The starting design is a nanobody modelled against plastocyanin from Gammaproteobacteria, where it sits on a surface made mostly of loops. Its structures, and every gain, loss or lack of change described here, are computed estimates rather than measurements.

Target sequence: MIRETLRWALLAAPLLLGGHAVAGQTVEVAIVKFAFTPAELTIKAGDTVRWVNKEKRQYHSVWFEQQGEPEPPYFFPGESVERTFDTAGEFPYRCGPHPMMRGVIRVE

Starting design: QLQLVESGGGLVQAGGSLRLSCTASGSTIIMGWFRQGPGKEREFVAVIKVATGKTYYVDSVKGRFTISRDNAKNTLYLQMNSLKSEDTAVYYCAAATYSDRAINYWGKGTRVTVSS

In silico complex, binder last:
Amino acid sequence: MIRETLRWALLAAPLLLGGHAVAGQTVEVAIVKFAFTPAELTIKAGDTVRWVNKEKRQYHSVWFEQQGEPEPPYFFPGESVERTFDTAGEFPYRCGPHPMMRGVIRVE
Amino acid sequence: QLQLVESGGGLVQAGGSLRLSCTASGSTIIMGWFRQGPGKEREFVAVIKVATGKTYYVDSVKGRFTISRDNAKNTLYLQMNSLKSEDTAVYYCAAATYSDRAINYWGKGTRVTVSS
């Protein structure tokens, strides 16, 4: 189990395919009081979202159920999970154990 | 009300081992151990998902601590090997039930002291 997030993401490296690599940003979503904060987040393609469990005692997960993904592992207070979004779109998600906890990532 | 009763704490020298136990009075979906060291907040140590046996550990104890559960006795264990002074804490058994879906049930704690 990894306690710390592996970070730093992506490097700004030029690509010869007619594009320029731009280092993505990492944007935080806090999980506290059984809620994702912010619940709706807009990011750019290439950005990374970092969900941080800021509860004192409660476990959560970030489940992209509508994308057909299996229920992910739980994470506990002080832990985090990350996901890089490379494709524009709308990505609703929920907590696995707590189905009323919902959020959405909008990628432009 | 779900009740959790810990045992097995004590004084042990660094490098030693202890085994903690926690008996639950009813059904649980998650059981685990948290600990509170001197002057610190309570922190996650290890959890087991009852239905599947899936385990989760804080990084600082991975490879040294093993969480397990005896379904027939409704008893949770924490085997603590290669103990270090920073493992000194009160260890709390914790649980979630299906109706709560949150870790809201706690034992009274069992004290572990690791001396050099």
């Amino acid at each position: 189990m990894i306690r710390e997030t592996l970070r730093w993401a992506l490097l700004a490296a030029p690509l010869l395919l007619g594009g320029h690599a731009v280092a993505g940003q990492t944007v935080e979503v806090a999980i506290v009081k059984f809620a994702f904060t912010p619940a709706e987040l807009t990011i750019k393609a290439g950005d990374t979202v970092r969900w941080v469990n800021k509860e004192k005692r409660q476990y959560h997960s970030v489940w992209f159920e509508q994308q057909g993904e299996p229920e992910p592992p739980y994470f506990f207070p002080g832990e985090s999970v990350e996901r890089t979004f490379d494709t524009a779109g709308e990505f609703p998600y929920r907590c696995g154990p707590h189905p009323m906890m919902r959020g959405v990532i909008r990628v432009e | 009300q779900l009740q959790l009763v810990e045992s097995g704490g004590g004084l042990v020298q660094a490098g030693g081992s202890l085994r903690l136990s926690c008996t639950a009075s009813g059904s649980t979906i998650i059981m685990g151990w948290f600990r509170q060291g001197p002057g610190k907040e309570r922190e996650f140590v290890a959890v087991i998902k009852v239905a599947t046996g899936k385990t989760y550990y804080v990084d600082s104890v991975k490879g040294r601590f093993t969480i397990s559960r005896d379904n027939a006795k409704n008893t949770l264990y924490l085997q603590m090997n290669s103990l270090k002074s920073e493992d000194t804490a009160v260890y709390y058994c914790a649980a979630a039930t299906y109706s709560d879906r949150a870790i809201n049930y706690w034992g009274k704690g069992t004290r572990v002291t690791v001396s050099s």

Residues are numbered sequentially along each chain, not by an antibody scheme. The binder's Phe44, Val47 and Tyr56 gather around target Phe76, while its Ile30, Lys49 and Tyr56 meet target Tyr74. Binder Ile30 and Ile103 rest against target Tyr59, and binder Ala102 against target Phe34. The backbones of binder Arg101 and Ile103 form hydrogen bonds with target His98 and Gln58, respectively. Target Arg57 lies against the binder's Phe34 and Trp106, near the like charge of binder Arg42, and target Lys56 makes a salt bridge with binder Glu41.

## Variant 1: position 103

With glutamine in place of Ile103, the binder is predicted to bind much less tightly than the starting design. Isoleucine lays a hydrophobic side chain against target Tyr59, a role that a polar amide probably fills poorly. The variant cannot be placed reliably on the target.

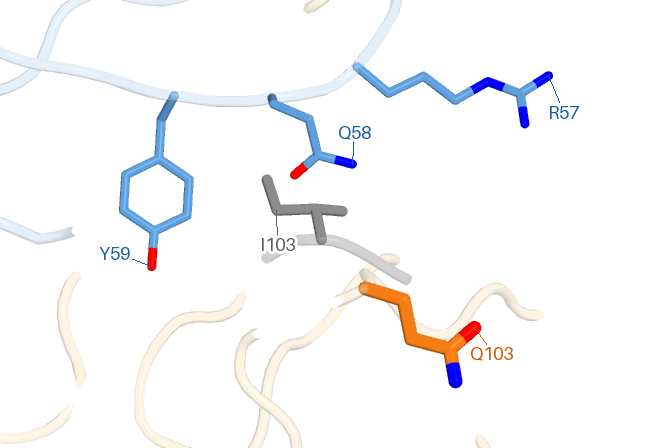
Glutamine in place of Ile103, overlaid on the earlier pose near target Arg57, Gln58 and Tyr59, with the old side chain gray, the new one orange and target residues blue. Each close-up shows one of several predicted models, with close polar atoms joined by dashes; the text follows the consensus of the predictions, so the two can differ.

## Variant 2: position 30

Once histidine stands in place of Ile30, predicted affinity is far lower. Isoleucine spans target Tyr59 and Tyr74, and the flatter, more polar histidine may fit this aromatic surface badly, although its own contacts remain uncertain.

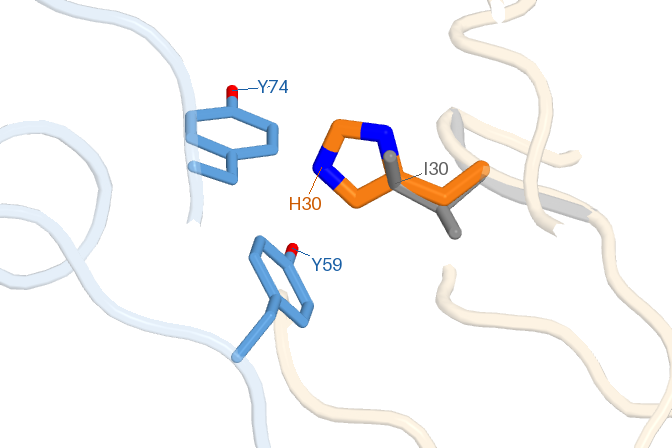
Histidine in place of Ile30, overlaid on the earlier pose beside target Tyr59 and Tyr74.

## Variant 3: position 47

The change is isoleucine in place of Val47, and the modelled hold on the target is looser. Valine touches target Phe76. No dependable pose emerges for the variant, but there may be little room for even one more carbon.

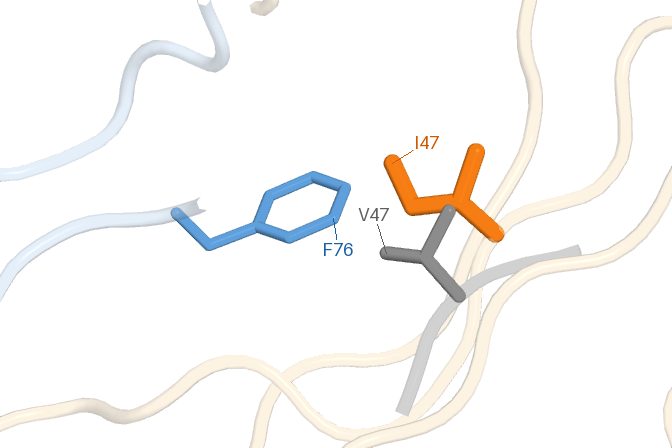
Isoleucine in place of Val47, beside target Phe76.

## Variant 4: position 101

Aspartate in place of Arg101 is predicted to strongly disfavor complex formation. Arginine bonds to target His98 through its backbone, which aspartate also has, so that contact does not explain the loss. Charge reversal may matter, but the variant's placement is unresolved.

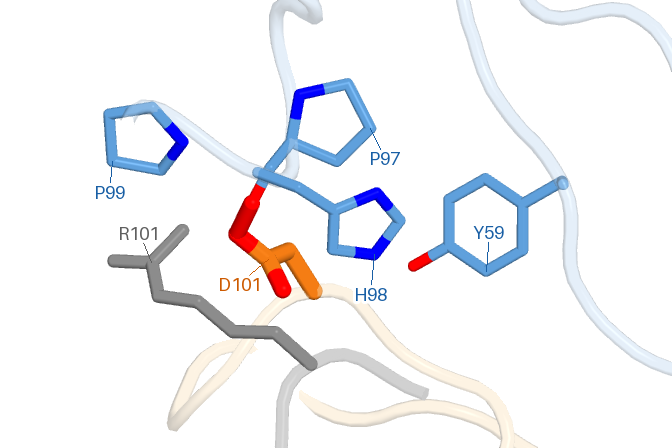
Aspartate in place of Arg101, near target Tyr59, Pro97, His98 and Pro99.

## Variant 5: position 56

With phenylalanine in place of Tyr56, the binder is expected to bind less tightly. Tyrosine contacts target Tyr74 and Phe76 and hydrogen-bonds to the backbone of the former. Removing its hydroxyl plausibly costs that bond, though the new pose is too uncertain to tell.

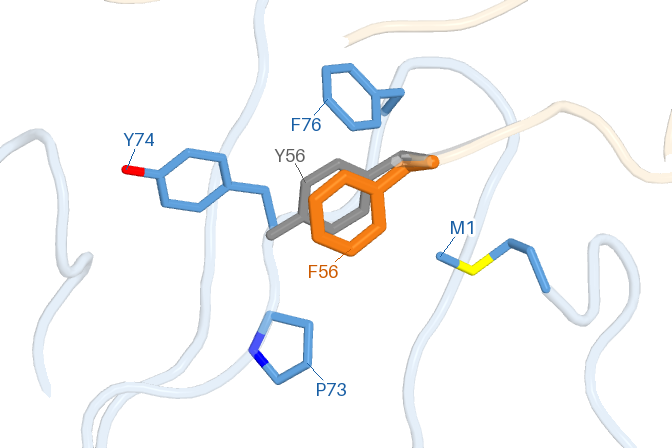
Phenylalanine in place of Tyr56, overlaid on the earlier pose near target Pro73, Tyr74 and Phe76.

## Variant 6: position 47

Once tryptophan is in place of Val47, computed affinity is lower. The compact valine sits against target Phe76, whereas the tryptophan variant has no well-defined placement. As with isoleucine, added bulk is a possible cause.

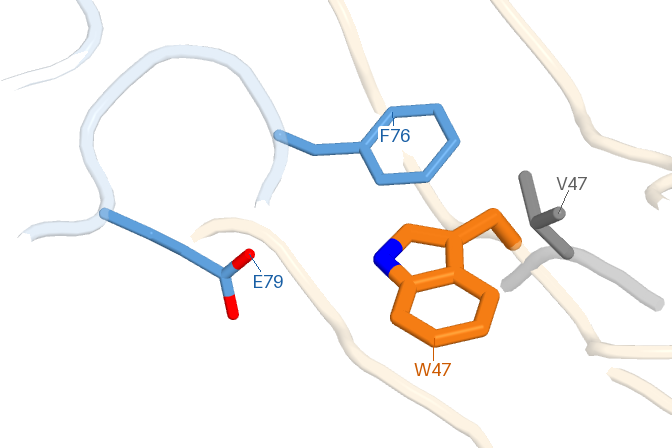
Tryptophan in place of Val47, near target Phe76 and Glu79.

## Variant 7: position 49

The change is arginine in place of Lys49, and the predicted hold is neither appreciably tighter nor looser. Both long, positively charged side chains lie against target Tyr74, which may make them interchangeable here. Lysine is retained.

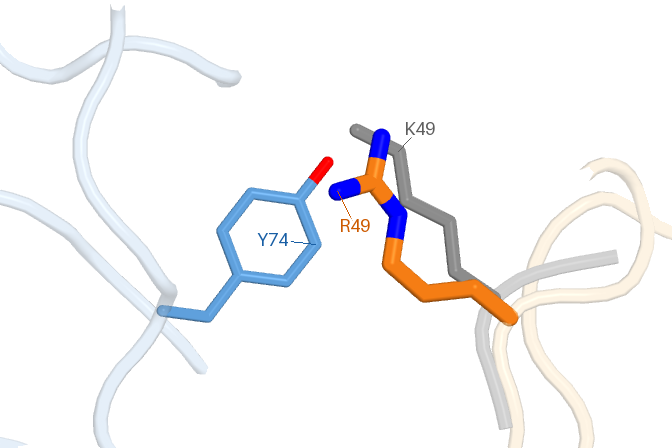
Arginine in place of Lys49, beside target Tyr74.

## Variant 8: position 102

Aspartate in place of Ala102 is expected to disfavor complex formation. Alanine's methyl group meets target Phe34, and a carboxylate would probably be costly to strip of water beside that ring. The variant's contacts cannot be assigned with confidence.

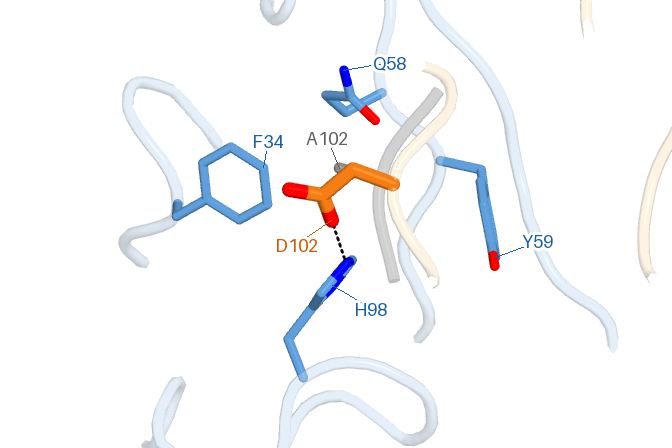
Aspartate in place of Ala102, near target Phe34, Gln58, Tyr59 and His98.

## Variant 9: position 101

With histidine in place of Arg101, the modelled binder holds the target less tightly. Without a trustworthy pose, the fate of the backbone bond to target His98 is unknown. The loss is smaller than with aspartate, consistent with a preference for positive charge or greater length.

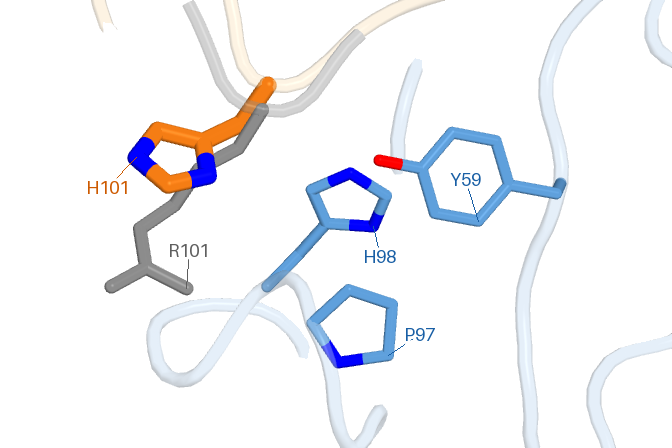
Histidine in place of Arg101, near target Tyr59, Pro97 and His98.

## Variant 10: position 50

Once isoleucine is in place of Val50, predicted affinity is essentially unchanged. Neither residue makes lasting contact with the target, which may be why the extra carbon is tolerated. The starting design remains the best design so far.

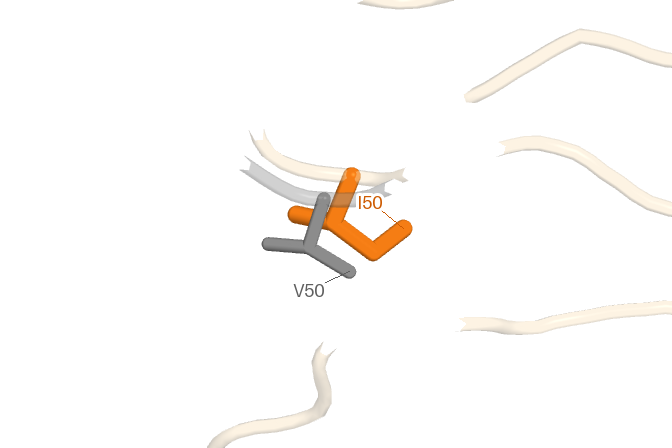
Isoleucine in place of Val50, with no target residue close enough to draw.

## Variant 11: position 31

The change is isoleucine in place of Met31, and the computed hold is tighter. Neither residue consistently touches the target, and the salt bridge from binder Glu41 to target Lys56 disappears, so the contacts do not explain the gain. The stiffer, branched side chain might steady neighbouring Ile30. This variant becomes the best design so far.

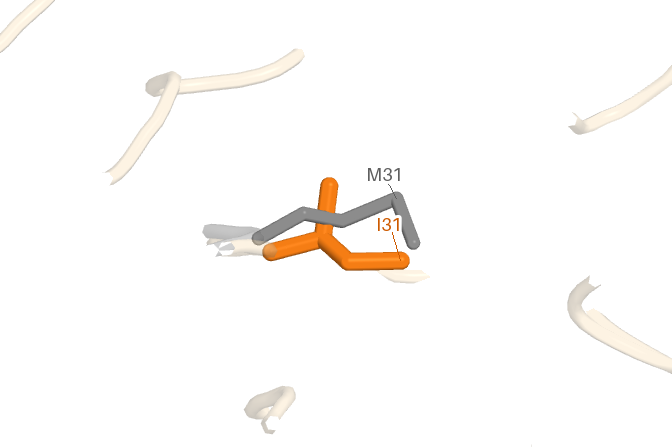
Isoleucine in place of Met31, with no target residue near enough to show.

## Variant 12: position 96

Serine in place of Ala96 is predicted to disfavor complex formation relative to the Ile31 design. Both residues only graze target Tyr59, so the contacts offer no clear cause. The added hydroxyl may suit its surroundings poorly.

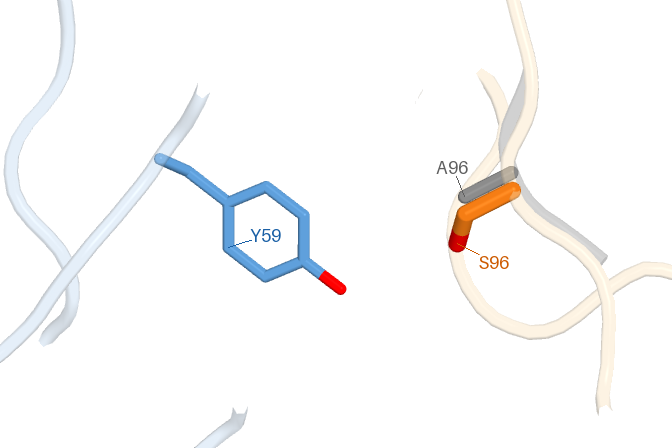
Serine in place of Ala96, near target Tyr59.

## Variant 13: position 56

With phenylalanine in place of Tyr56, now alongside Ile31, the binder is predicted to bind less tightly. Tyrosine here touches target Pro73, Tyr74 and Phe76, while phenylalanine keeps only Phe76, suggesting that the hydroxyl helps seat the ring. Binder Glu41 regains its salt bridge to target Lys56 without making up the loss.

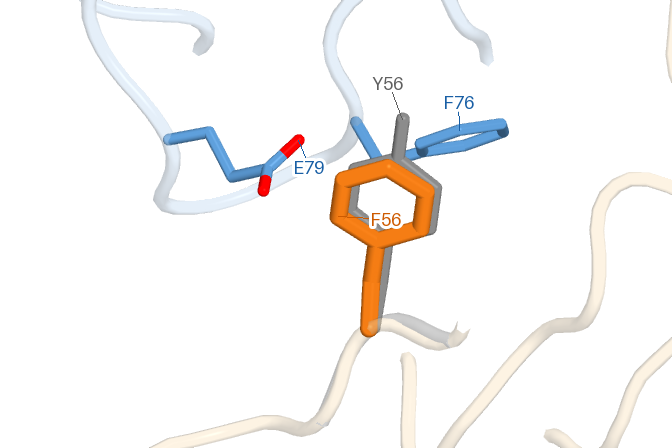
Phenylalanine in place of Tyr56, with the earlier binder overlaid on the new pose near target Phe76 and Glu79.

## Variant 14: position 51

Once serine is in place of Ala51, expected affinity is much higher. Neither residue has a stable target contact, but binder Lys54 now rests on target Pro73, and binder Tyr56 recovers its hydrogen bond to the backbone of target Tyr74. Serine may act indirectly by shaping the surrounding loop. The best design so far now carries both Ile31 and Ser51.

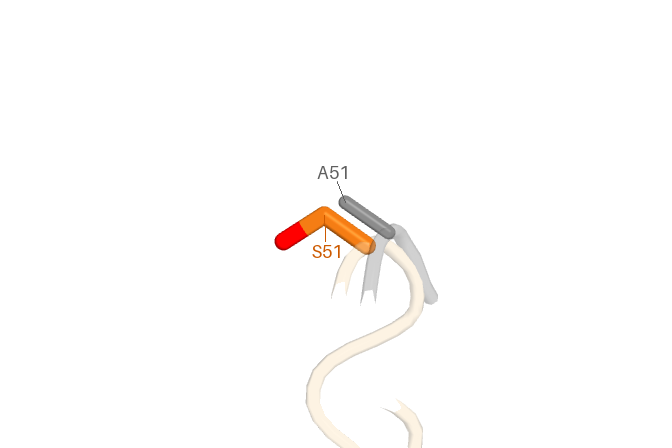
Serine in place of Ala51, with no target residue within drawing distance.

## Variant 15: position 30

The change is valine in place of Ile30, and the modelled hold is looser than in the best design so far. Valine keeps target Tyr59 but loses target Tyr74, and binder Lys49 loses its hydrogen bond to that same Tyr74. Isoleucine's extra carbon seems necessary to span both rings.

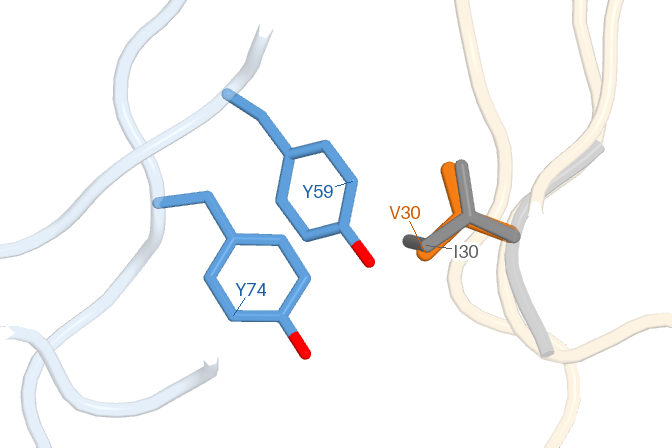
Valine in place of Ile30, beside target Tyr59 and Tyr74.

## Variant 16: position 47

Leucine in place of Val47 is expected to strongly disfavor complex formation. Both touch target Phe76, so the contacts alone do not account for the drop. Leucine is longer and branches farther from the backbone, suggesting that shape matters beyond hydrophobicity.

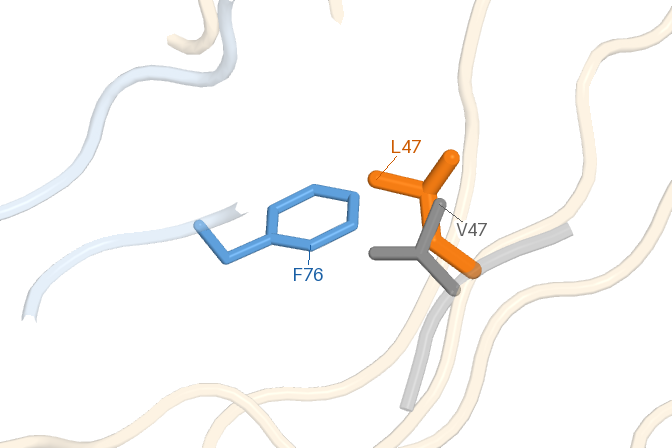
Leucine in place of Val47, beside target Phe76.

## Variant 17: position 47

With tyrosine in place of Val47, the binder is predicted to bind far less tightly. Tyrosine keeps the contact with target Phe76, reaches target Tyr74 and bonds to its backbone, while binder Tyr56 loses its own bond there. Binder Phe34 switches from target Arg57 to Phe76, and binder Lys54 leaves target Pro73. Binder Lys49 gains a salt bridge to target Glu71, and binder Ala96 settles against target Tyr59, but these additions apparently cannot repay the disturbance from the larger ring.

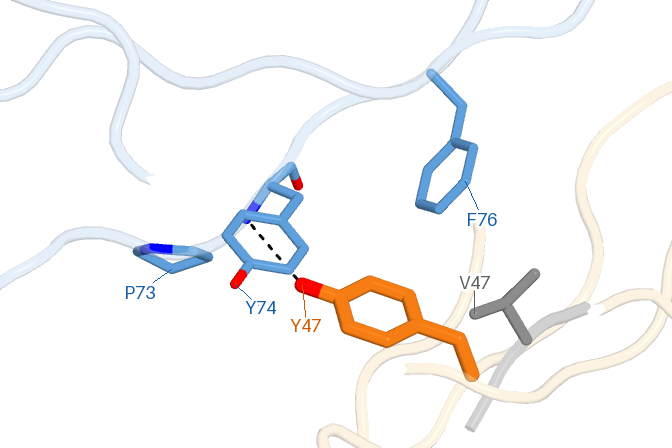
Tyrosine in place of Val47, near target Pro73, Tyr74 and Phe76.

## Variant 18: position 56

Once glutamine is in place of Tyr56, computed affinity is much lower. Glutamine preserves the contacts with target Pro73 and Tyr74, including the backbone hydrogen bond, but misses target Phe76. Binder Lys49 also loses its bond to target Tyr74, and binder Lys54 its contact with target Pro73. Together with the phenylalanine variants, this suggests that both ring and hydroxyl matter.

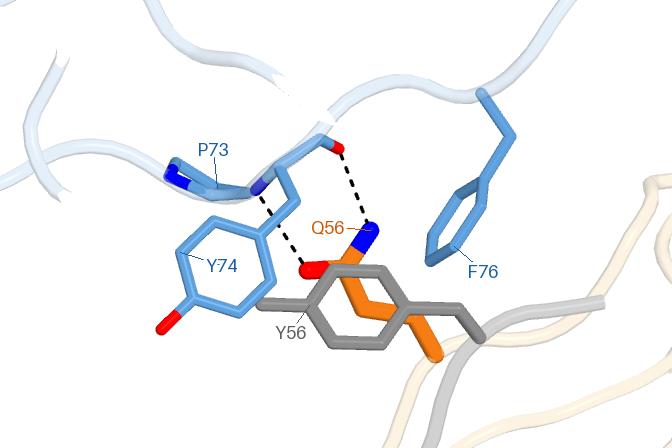
Glutamine in place of Tyr56, near target Pro73, Tyr74 and Phe76.

## Variant 19: position 101

The change is aspartate in place of Arg101, now alongside Ile31 and Ser51, and the predicted hold is far looser. The backbone bonds to target Tyr59 and His98 persist. Aspartate adds a hydrogen bond to target Tyr59 and a contact with target Pro97, and binder Ala96 also meets that tyrosine. These contacts leave the loss unexplained, though placing a negative charge at the interface may be costly.

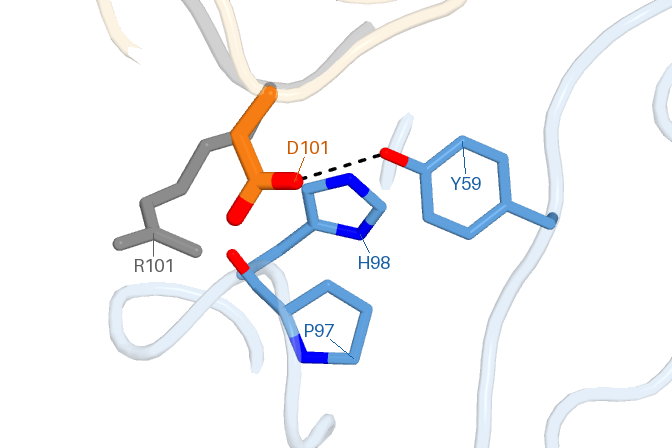
Aspartate in place of Arg101, near target Tyr59, Pro97 and His98.

## What the target favors

The best design overall carries isoleucine in place of Met31 and serine in place of Ala51. It has a confidently modelled interface and is predicted to bind much more tightly than the starting design.

Final design: QLQLVESGGGLVQAGGSLRLSCTASGSTIIIGWFRQGPGKEREFVAVIKVSTGKTYYVDSVKGRFTISRDNAKNTLYLQMNSLKSEDTAVYYCAAATYSDRAINYWGKGTRVTVSS

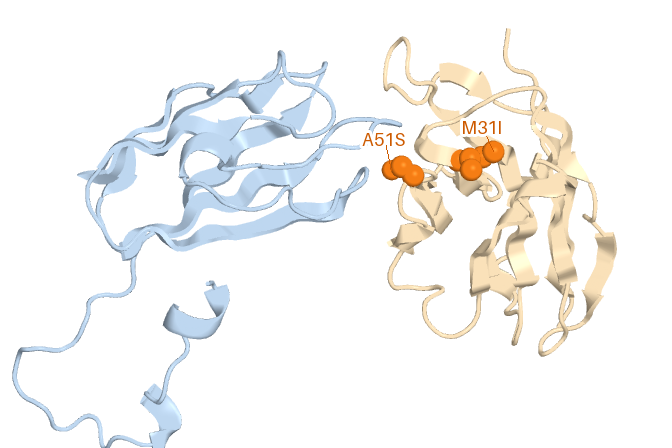
The whole final complex, with the target pale blue, the binder pale orange and the side chains of binder Ile31 and Ser51 as orange spheres.

The predictions favor a close fit to the target's aromatic loop residues. On the binder, this means isoleucine at 30 to span target Tyr59 and Tyr74, isoleucine at 103 against target Tyr59, and a compact valine at 47 against target Phe76. Tyrosine at 56 supplies both a ring for packing and a hydroxyl for the target backbone. Alanine is preferred at 96 and 102 and arginine at 101, while lysine or arginine serves at 49. Binder Phe34, Phe44 and Trp106 also line the interface, but no variant tests them.

The same predictions argue against larger residues at binder position 47, a shorter one at 30, polar replacements at 30 or 103, and aspartate at 101 or 102. Extra contacts do not guarantee a better design, and both favorable changes, Ile31 and Ser51, lie just outside direct contact, where they probably support the residues that do meet the target.